# Reading the interface of a minibinder against TssJ

The binder covers a surface of TssJ, a lipoprotein of the bacterial type VI secretion system, where strands and loops lie beside a helical segment. This patch mixes nonpolar side chains with threonines, glutamines and charged groups. The binder, a 90-residue miniprotein, meets it with its second and third helices.

Target sequence: MLHRRDFLMVIGATGLISGCMSGPPKSSTVTVAAVGQAGMNLAADGGERPVTLLILRLKDVGKFNAADSFALQDPAATLGADLVGSDQITIAPGKSASKTVAFPPEATFLGLVALFREPGGRTWRRTAQIRPESTVTANVTLNRGGMALALA

Starting binder sequence: GGEYYSYRELRHLDHIKNMLKEMEGVKEEVKASGISEESKEELLYQLEWIVGQYEEAREDVRDNEYFQKLMRILQNRYNRFLNNFEEAKQ

Predicted structure:
Amino acid sequence: MLHRRDFLMVIGATGLISGCMSGPPKSSTVTVAAVGQAGMNLAADGGERPVTLLILRLKDVGKFNAADSFALQDPAATLGADLVGSDQITIAPGKSASKTVAFPPEATFLGLVALFREPGGRTWRRTAQIRPESTVTANVTLNRGGMALALA
Amino acid sequence: GGEYYSYRELRHLDHIKNMLKEMEGVKEEVKASGISEESKEELLYQLEWIVGQYEEAREDVRDNEYFQKLMRILQNRYNRFLNNFEEAKQ
């Protein structure tokens, strides 16, 4: 085990990765906590429905960032080897939902896809880097403008 | 005006109708189950999303390649929902 020293720090990052002394890195824990505001998923007919939020564990974000919303509804076919795993939650307007997901160490990116009825003009996709052995809360807000993400 | 459907498009519409009917029955199963109210709420939201996608898919029955891909995607989401429901009953 020579991937870490006691004084090793990730320059420019506020978090320190610890505990990686002599074995393979351990999984990270990511809690996705989403709040859906009323009006987040209206369509032209005036109807509103819940939003399904895809929670993707990724090795790389290249294919993820290049895909459209429809393609990412089938993430295994679209992302191939970049996809380590997928989960989802569904959030109704005015409601909250959360899910805690383990990220194996090879999954260094979180990919979020909000499946709006009409995604055009909205932010429907977000990514974040997930460091090994970290504990992260991904706070997601779904509103008329789309998805906002804040890590804690 | 000019509205007619090929036999294939009629089969697509019939498939949507059958899925919506099935999901209405499954909705009642979730409501009647003994699982926690929190699990019911989550499952009913998942199902509501899937139902909405099938309802909108009627507009896509004429684009066969797109419709076939959409049906595969929605079947996968529905299968995941069914699995989540079974797990919640355990």
């Amino acid at each position: 085990m020579l991937h870490r020293r006691d004084f090793l720090m990730v320059i420019g990052a506020t978090g320190l990765i610890s505990g990686c002394m002599s074995g393979p890195p351990k999984s990270s824990t990511v809690t996705v906590a989403a709040v859906g505001q009323a009006g987040m998923n209206l369509a032209a007919d005036g109807g509103e429905r819940p939003v399904t939020l895809l929670i993707l564990r990724l090795k790389d974000v290249g294919k993820f960032n290049a895909a459209d919303s429809f393609a990412l509804q089938d993430p295994a076919a679209t992302l191939g080897a970049d996809l380590v795993g997928s989960d989802q939650i569904t959030i109704a307007p005015g409601k909250s939902a959360s899910k805690t997901v383990a990220f194996p160490p090879e999954a260094t990116f979180l990919g979020l896809v909000a499946l709006f009825r009409e995604p055009g003009g909205r932010t429907w996709r977000r990514t974040a880097q997930i460091r090994p052995e970290s504990t992260v809360t991904a706070n997601v807000t779904l509103n008329r403008g789309g998805m906002a993400l804040a890590l804690a | 005006g000019g509205e007619y459907y090929s036999y294939r498009e009629l089969r697509h519409l019939d498939h949507i109708k059958n899925m919506l009917k099935e999901m209405e029955g499954v909705k009642e199963e979730v409501k009647a189950s003994g699982i926690s109210e929190e699990s019911k709420e989550e499952l009913l939201y998942q199902l509501e999303w899937i139902v909405g996608q099938y309802e909108e898919a009627r507009e896509d029955v004429r684009d066969n390649e797109y419709f076939q891909k959409l049906m595969r995607i929605l079947q996968n989401r529905y299968n995941r929902f069914l699995n989540n429901f079974e797990e919640a009953k355990q």

In the starting model, binder helix 2 lies along target residues Arg49 to Thr52 and reaches Ala92, Lys95, Leu115 and Arg117. Helix 3 covers the target's Phe70, Gln73, Asp74 and Gln88. All structures and binding outcomes here are computational estimates, and none has been measured.

Each candidate makes one replacement in the binder and is compared with the parent, meaning the best design up to that point.

## 1. Tyr45Gln

Tyr45Gln is strongly disfavored by the calculation. In the parent, this helix 2 tyrosine rests against target Ala92 and Lys95. The glutamine candidate cannot be placed reliably on the target, so its contacts are unknown. A plausible reading is that the site needs nonpolar surface, which an amide supplies poorly. The parent keeps Tyr45.

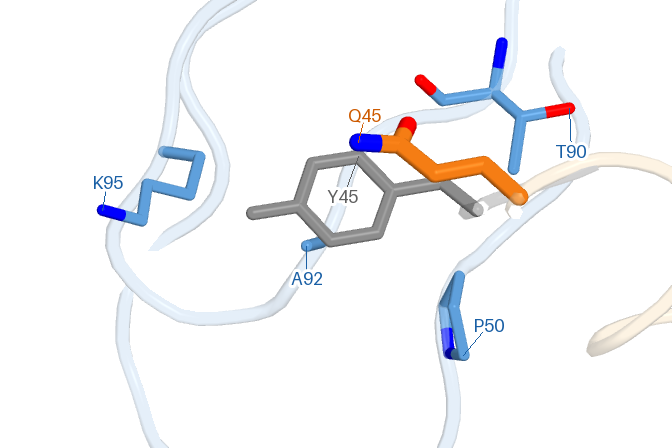
Tyr45Gln near target Pro50, Thr90, Ala92 and Lys95, with the old side chain in gray, the new one in orange and target residues in blue. Dashes in these pictures mark polar contacts in a single prediction; the text follows the consensus of the predictions, so the two can differ.

## 2. Gln46Tyr

The Gln46Tyr candidate is predicted to bind far worse. Gln46, on helix 2, only grazes Thr90 on a target strand, and the tyrosine version yields no trustworthy complex. A bulky ring may be hard to fit here, although so slight an original contact does not explain the size of the loss. The replacement is dropped.

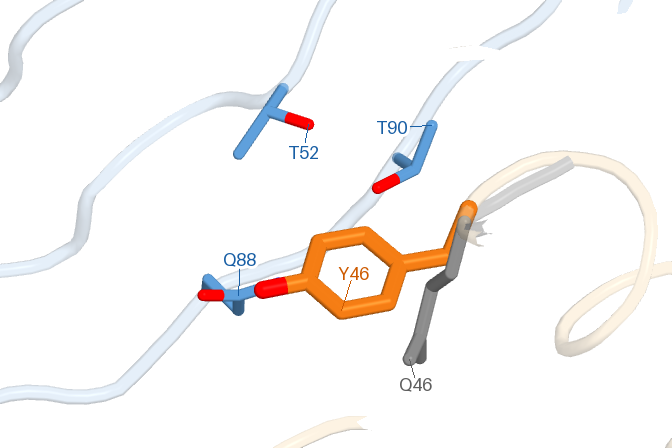
Gln46Tyr laid onto the parent's pose, beside target Thr52, Gln88 and Thr90.

## 3. Glu56Asp

The calculation strongly favors Glu56Asp. On helix 2, Glu56 forms salt bridges with the target's loop residues Arg49 and Arg117, and also leans against Arg49. Aspartate keeps the salt bridges and gives up that packing.

Aspartate carries the same charge on a side chain that is one methylene shorter. It may suit the spacing better, or lose less freedom of movement when it pairs with the arginines, but the contacts alone do not account for so large a gain. This candidate becomes the parent.

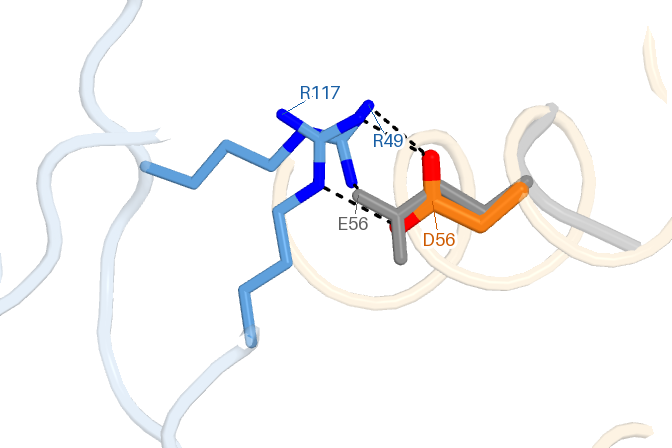
Glu56Asp with target Arg49 and Arg117.

## 4. Asp56Val

Asp56Val is predicted to be very harmful. Valine has no charge with which to maintain the salt bridges to target Arg49 and Arg117, and no dependable binding arrangement emerges. Both side chains are short, so the comparison suggests that compactness is useful here only together with the carboxylate. Asp56 stays.

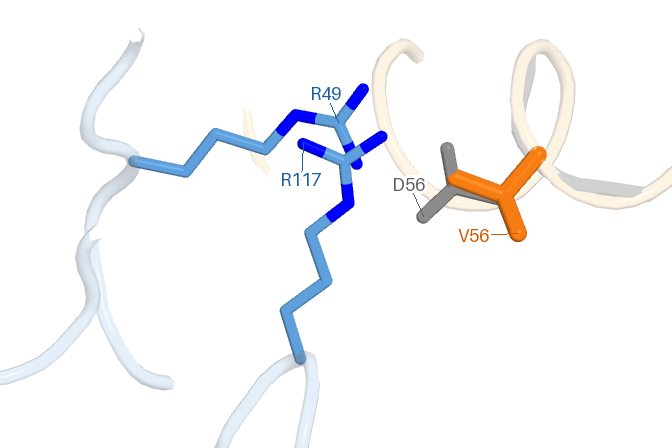
Asp56Val superimposed on the parent's pose, with target Arg49 and Arg117.

## 5. Glu48Lys

With Glu48Lys, predicted binding is far worse. The binder's Glu48, on helix 2, lies against target Pro50, while the lysine candidate's position on the target is uncertain. Reversing the charge may be costly so near the target's positive Arg49. That is an inference, since the parent shows no salt bridge from this glutamate. The parent is unchanged.

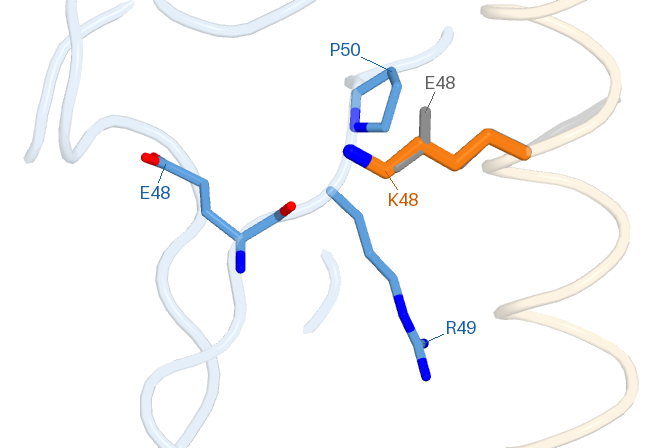
Binder Glu48Lys laid onto the parent's pose, near the target's own Glu48, Arg49 and Pro50.

## 6. Leu70Val

Leu70Val is disfavored by the calculation. Either side chain at this helix 3 position touches target Phe70, but the candidate loses a salt bridge elsewhere, between binder Glu41 and target Lys95. Valine is shorter and branches next to the backbone, which generally suits helices less well, so it may shift how the binder sits. Leu70 is retained.

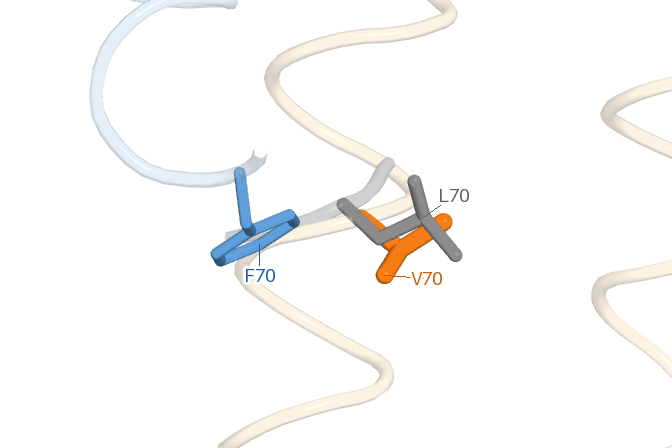
Binder Leu70Val beside target Phe70.

## 7. Tyr45Ile

Tyr45Ile is predicted to be helpful. In the current parent, the tyrosine contacts target Pro50, Ala92 and Lys95. Isoleucine keeps Pro50 and Ala92 and exchanges Lys95 for Thr90. One helical turn away, binder Trp49 gains contact with target Pro50 and Thr90.

A compact nonpolar side chain may let this part of helix 2 settle more snugly. That would also fit the result with glutamine, which is smaller than tyrosine but polar. Ile45 joins Asp56 in the new parent.

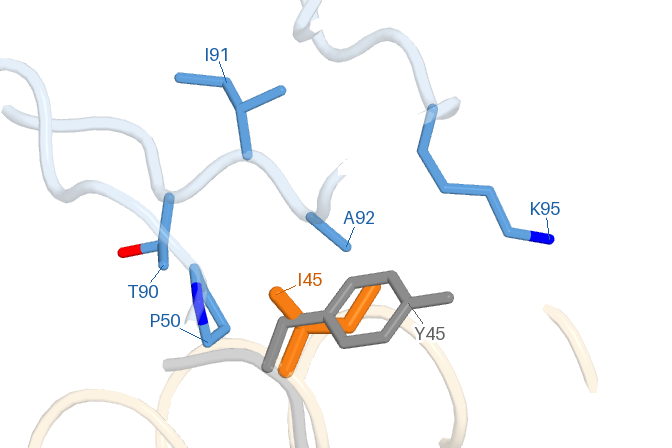
Tyr45Ile among target Pro50, Thr90, Ile91, Ala92 and Lys95.

## 8. Arg77Phe

The Arg77Phe candidate is predicted to bind better. From helix 3, arginine makes hydrogen bonds to target Gln88 and the backbone of Gln73. Phenylalanine cannot form these, but it lies against both glutamines and also reaches target Leu54 and Leu115. Elsewhere, binder Asp56 loses its salt bridge to target Arg117.

Covering the leucines with a broad ring seems to outweigh the lost polar interactions, perhaps because surface hydrogen bonds must compete with water. Phe77 is carried forward with Ile45 and Asp56.

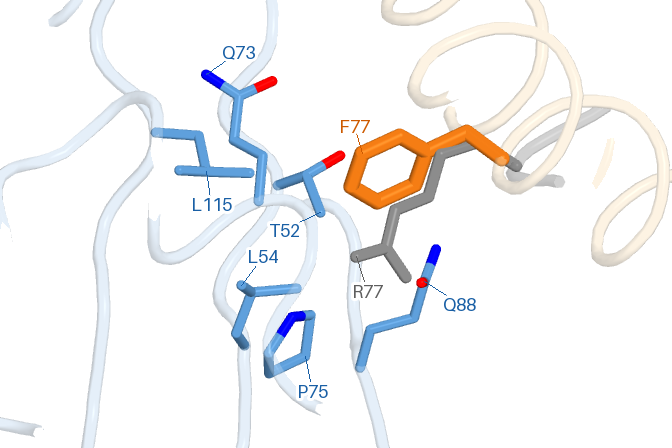
Arg77Phe with target residues including Leu54, Gln73, Gln88 and Leu115.

## 9. Phe77Tyr

Phe77Tyr leaves predicted binding about the same. Tyrosine still touches target Leu54, Gln73 and Gln88, and it adds a hydrogen bond to the Gln73 backbone. Its contact with target Leu115 is gone, as is the packing of binder Arg80 against target Gln88. The gains and losses may cancel, and either aromatic ring appears to serve. The parent keeps Phe77.

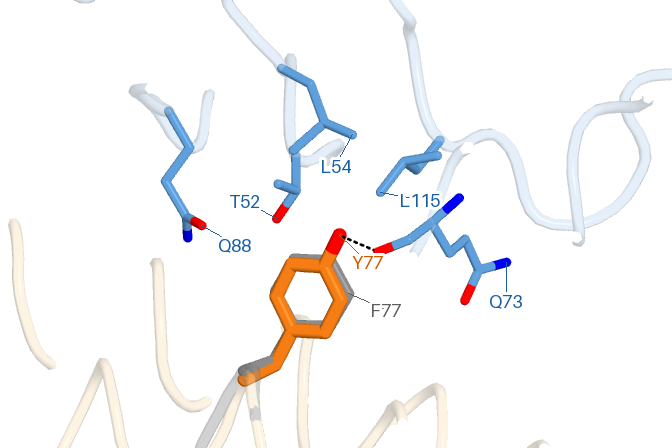
Phe77Tyr near target Thr52, Leu54, Gln73, Gln88 and Leu115.

## 10. Ile73Asn

The calculation treats Ile73Asn as roughly neutral. On helix 3, isoleucine spans target Phe70, Gln73 and Asp74. Asparagine touches only Gln73 but forms a hydrogen bond with it, and binder Trp49 gains a hydrogen bond to the backbone of target Leu115. These polar interactions may make up for the reduced packing. With no clear gain, Ile73 remains.

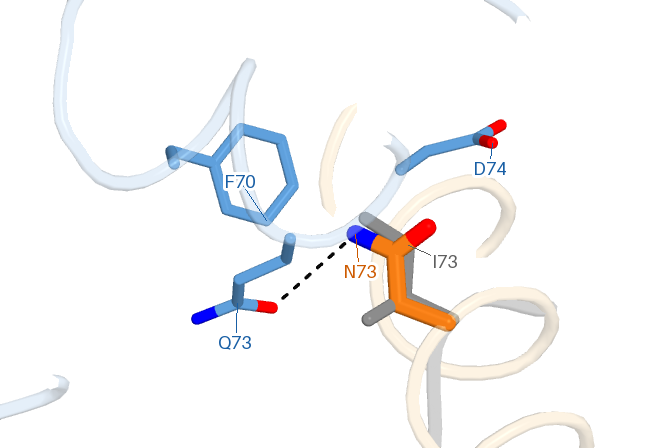
Ile73Asn facing target Phe70, Gln73 and Asp74.

## 11. Phe77Leu

Phe77Leu is predicted to bind far worse than the parent. Leucine no longer reaches target Leu54 or Leu115 and merely brushes Gln73 and Gln88. Binder Asp56 trades its packing against target Arg117 for a restored salt bridge, which does not rescue the candidate.

Taken together, the variants at position 77 suggest that nonpolar character is not enough, and that the site needs the reach and flat face of an aromatic ring. Phe77 stays.

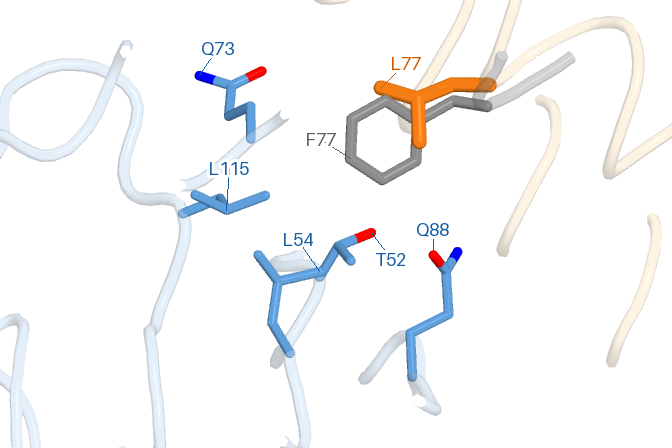
Phe77Leu near target Thr52, Leu54, Gln73, Gln88 and Leu115.

## 12. Arg80Ile

Arg80Ile is predicted to be harmless, though it brings no benefit. The helix 3 arginine both rests on target Gln88 and forms a hydrogen bond with it, whereas isoleucine preserves only the packing. The hydrogen bond therefore seems to add little, possibly because water can take its place. The parent retains Arg80.

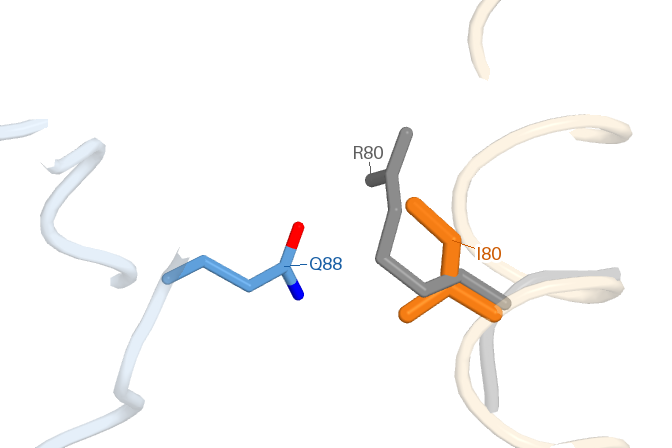
Arg80Ile beside target Gln88.

## 13. Lys69Leu

Computed binding hardly changes with Lys69Leu. Both residues lie against target Phe70 from helix 3. Lysine has a long hydrocarbon stem below its charged tip, and that stem probably offers the ring much the same surface as leucine does. The replacement is not carried forward.

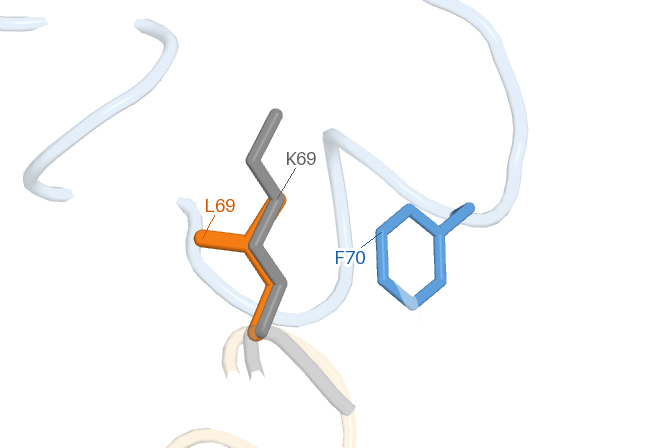
Lys69Leu beside target Phe70.

## 14. Gly52Thr

Gly52Thr is neither favored nor disfavored by the calculation. The helix 2 glycine makes a backbone hydrogen bond to target Arg49, and threonine packs against that arginine instead. Binder Glu55 loses its salt bridge to Arg49, while binder Ile45 and Asp56 lose their packing with target Pro50 and Arg117, respectively. The contacts do not readily explain why these losses cost so little. Gly52 is kept.

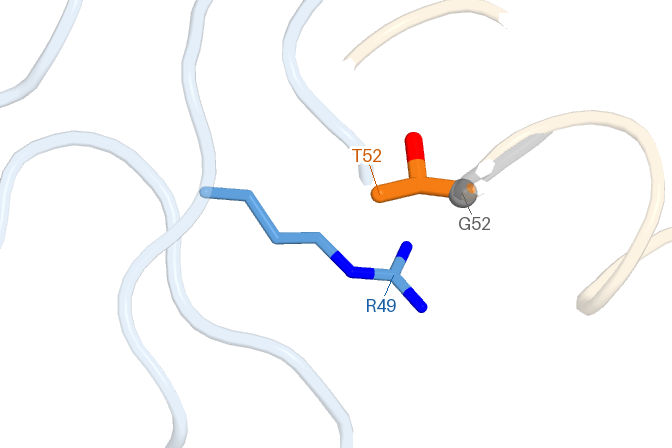
Binder Gly52Thr next to target Arg49.

## 15. Ile73Ser

The Ile73Ser candidate is predicted to bind about as well as the parent. Serine gives up isoleucine's packing against target Phe70, Gln73 and Asp74 and forms a hydrogen bond with Gln73. Binder Trp49 again gains a hydrogen bond to the backbone of target Leu115. The resemblance to asparagine supports the idea that a small polar residue can substitute for packing here. The parent stands.

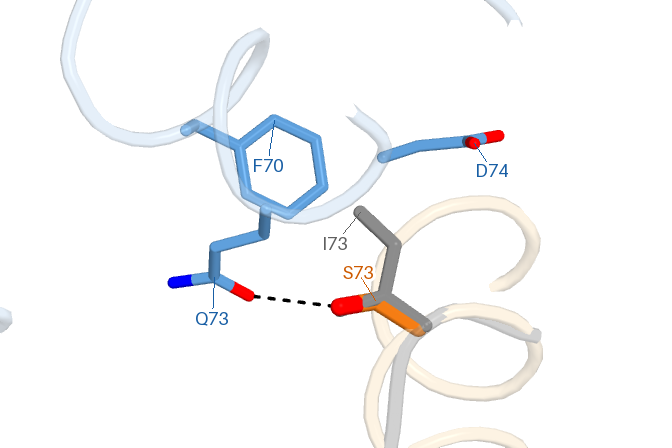
Ile73Ser facing target Phe70, Gln73 and Asp74.

## The resulting design

The best design overall is candidate 8, which combines Tyr45Ile, Glu56Asp and Arg77Phe. It is predicted to bind far better than the starting binder, and its interface is modelled with confidence.

Final binder sequence: GGEYYSYRELRHLDHIKNMLKEMEGVKEEVKASGISEESKEELLIQLEWIVGQYEDAREDVRDNEYFQKLMRILQNFYNRFLNNFEEAKQ

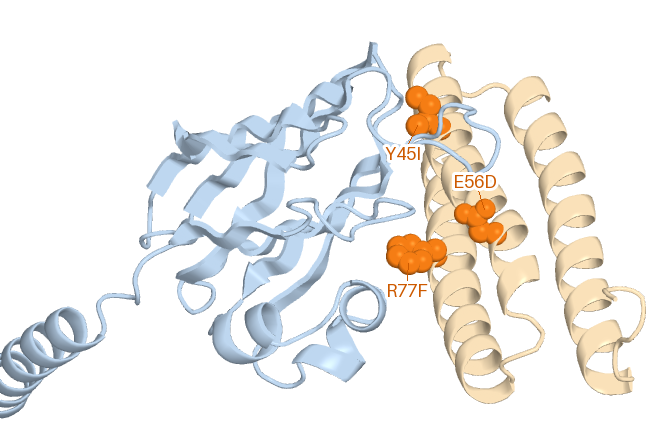
The whole final complex, with TssJ in pale blue, the binder in pale orange and the side chains changed by Tyr45Ile, Glu56Asp and Arg77Phe as orange spheres.

## What TssJ wants from a binder

On helix 2, the predictions favor a compact nonpolar residue at position 45, with isoleucine meeting target Pro50, Thr90 and Ala92. They also favor a short acidic side chain at position 56, paired with target Arg49 and close to Arg117. In the final model, binder Trp49 covers target Pro50, Val51, Thr52 and Leu115, while binder Glu41 and Glu55 pair with target Lys95 and Arg49, respectively. No candidate replaces Trp49, Glu41 or Glu55, so their importance is untested.

On helix 3, the predictions favor phenylalanine or tyrosine at position 77, reaching target Leu54, Gln73 and Gln88, and leucine over valine at position 70, against target Phe70. Binder positions 69, 73 and 80, like position 52 on helix 2, tolerate the replacements tried and appear to offer room for variation.

The calculations argue most strongly against glutamine at binder position 45, tyrosine at 46, lysine at 48, valine at 56 and leucine at 77. Overall, they favor a binder that presents negative charge near the target's arginines and covers its nonpolar patches with side chains of suitable length and shape.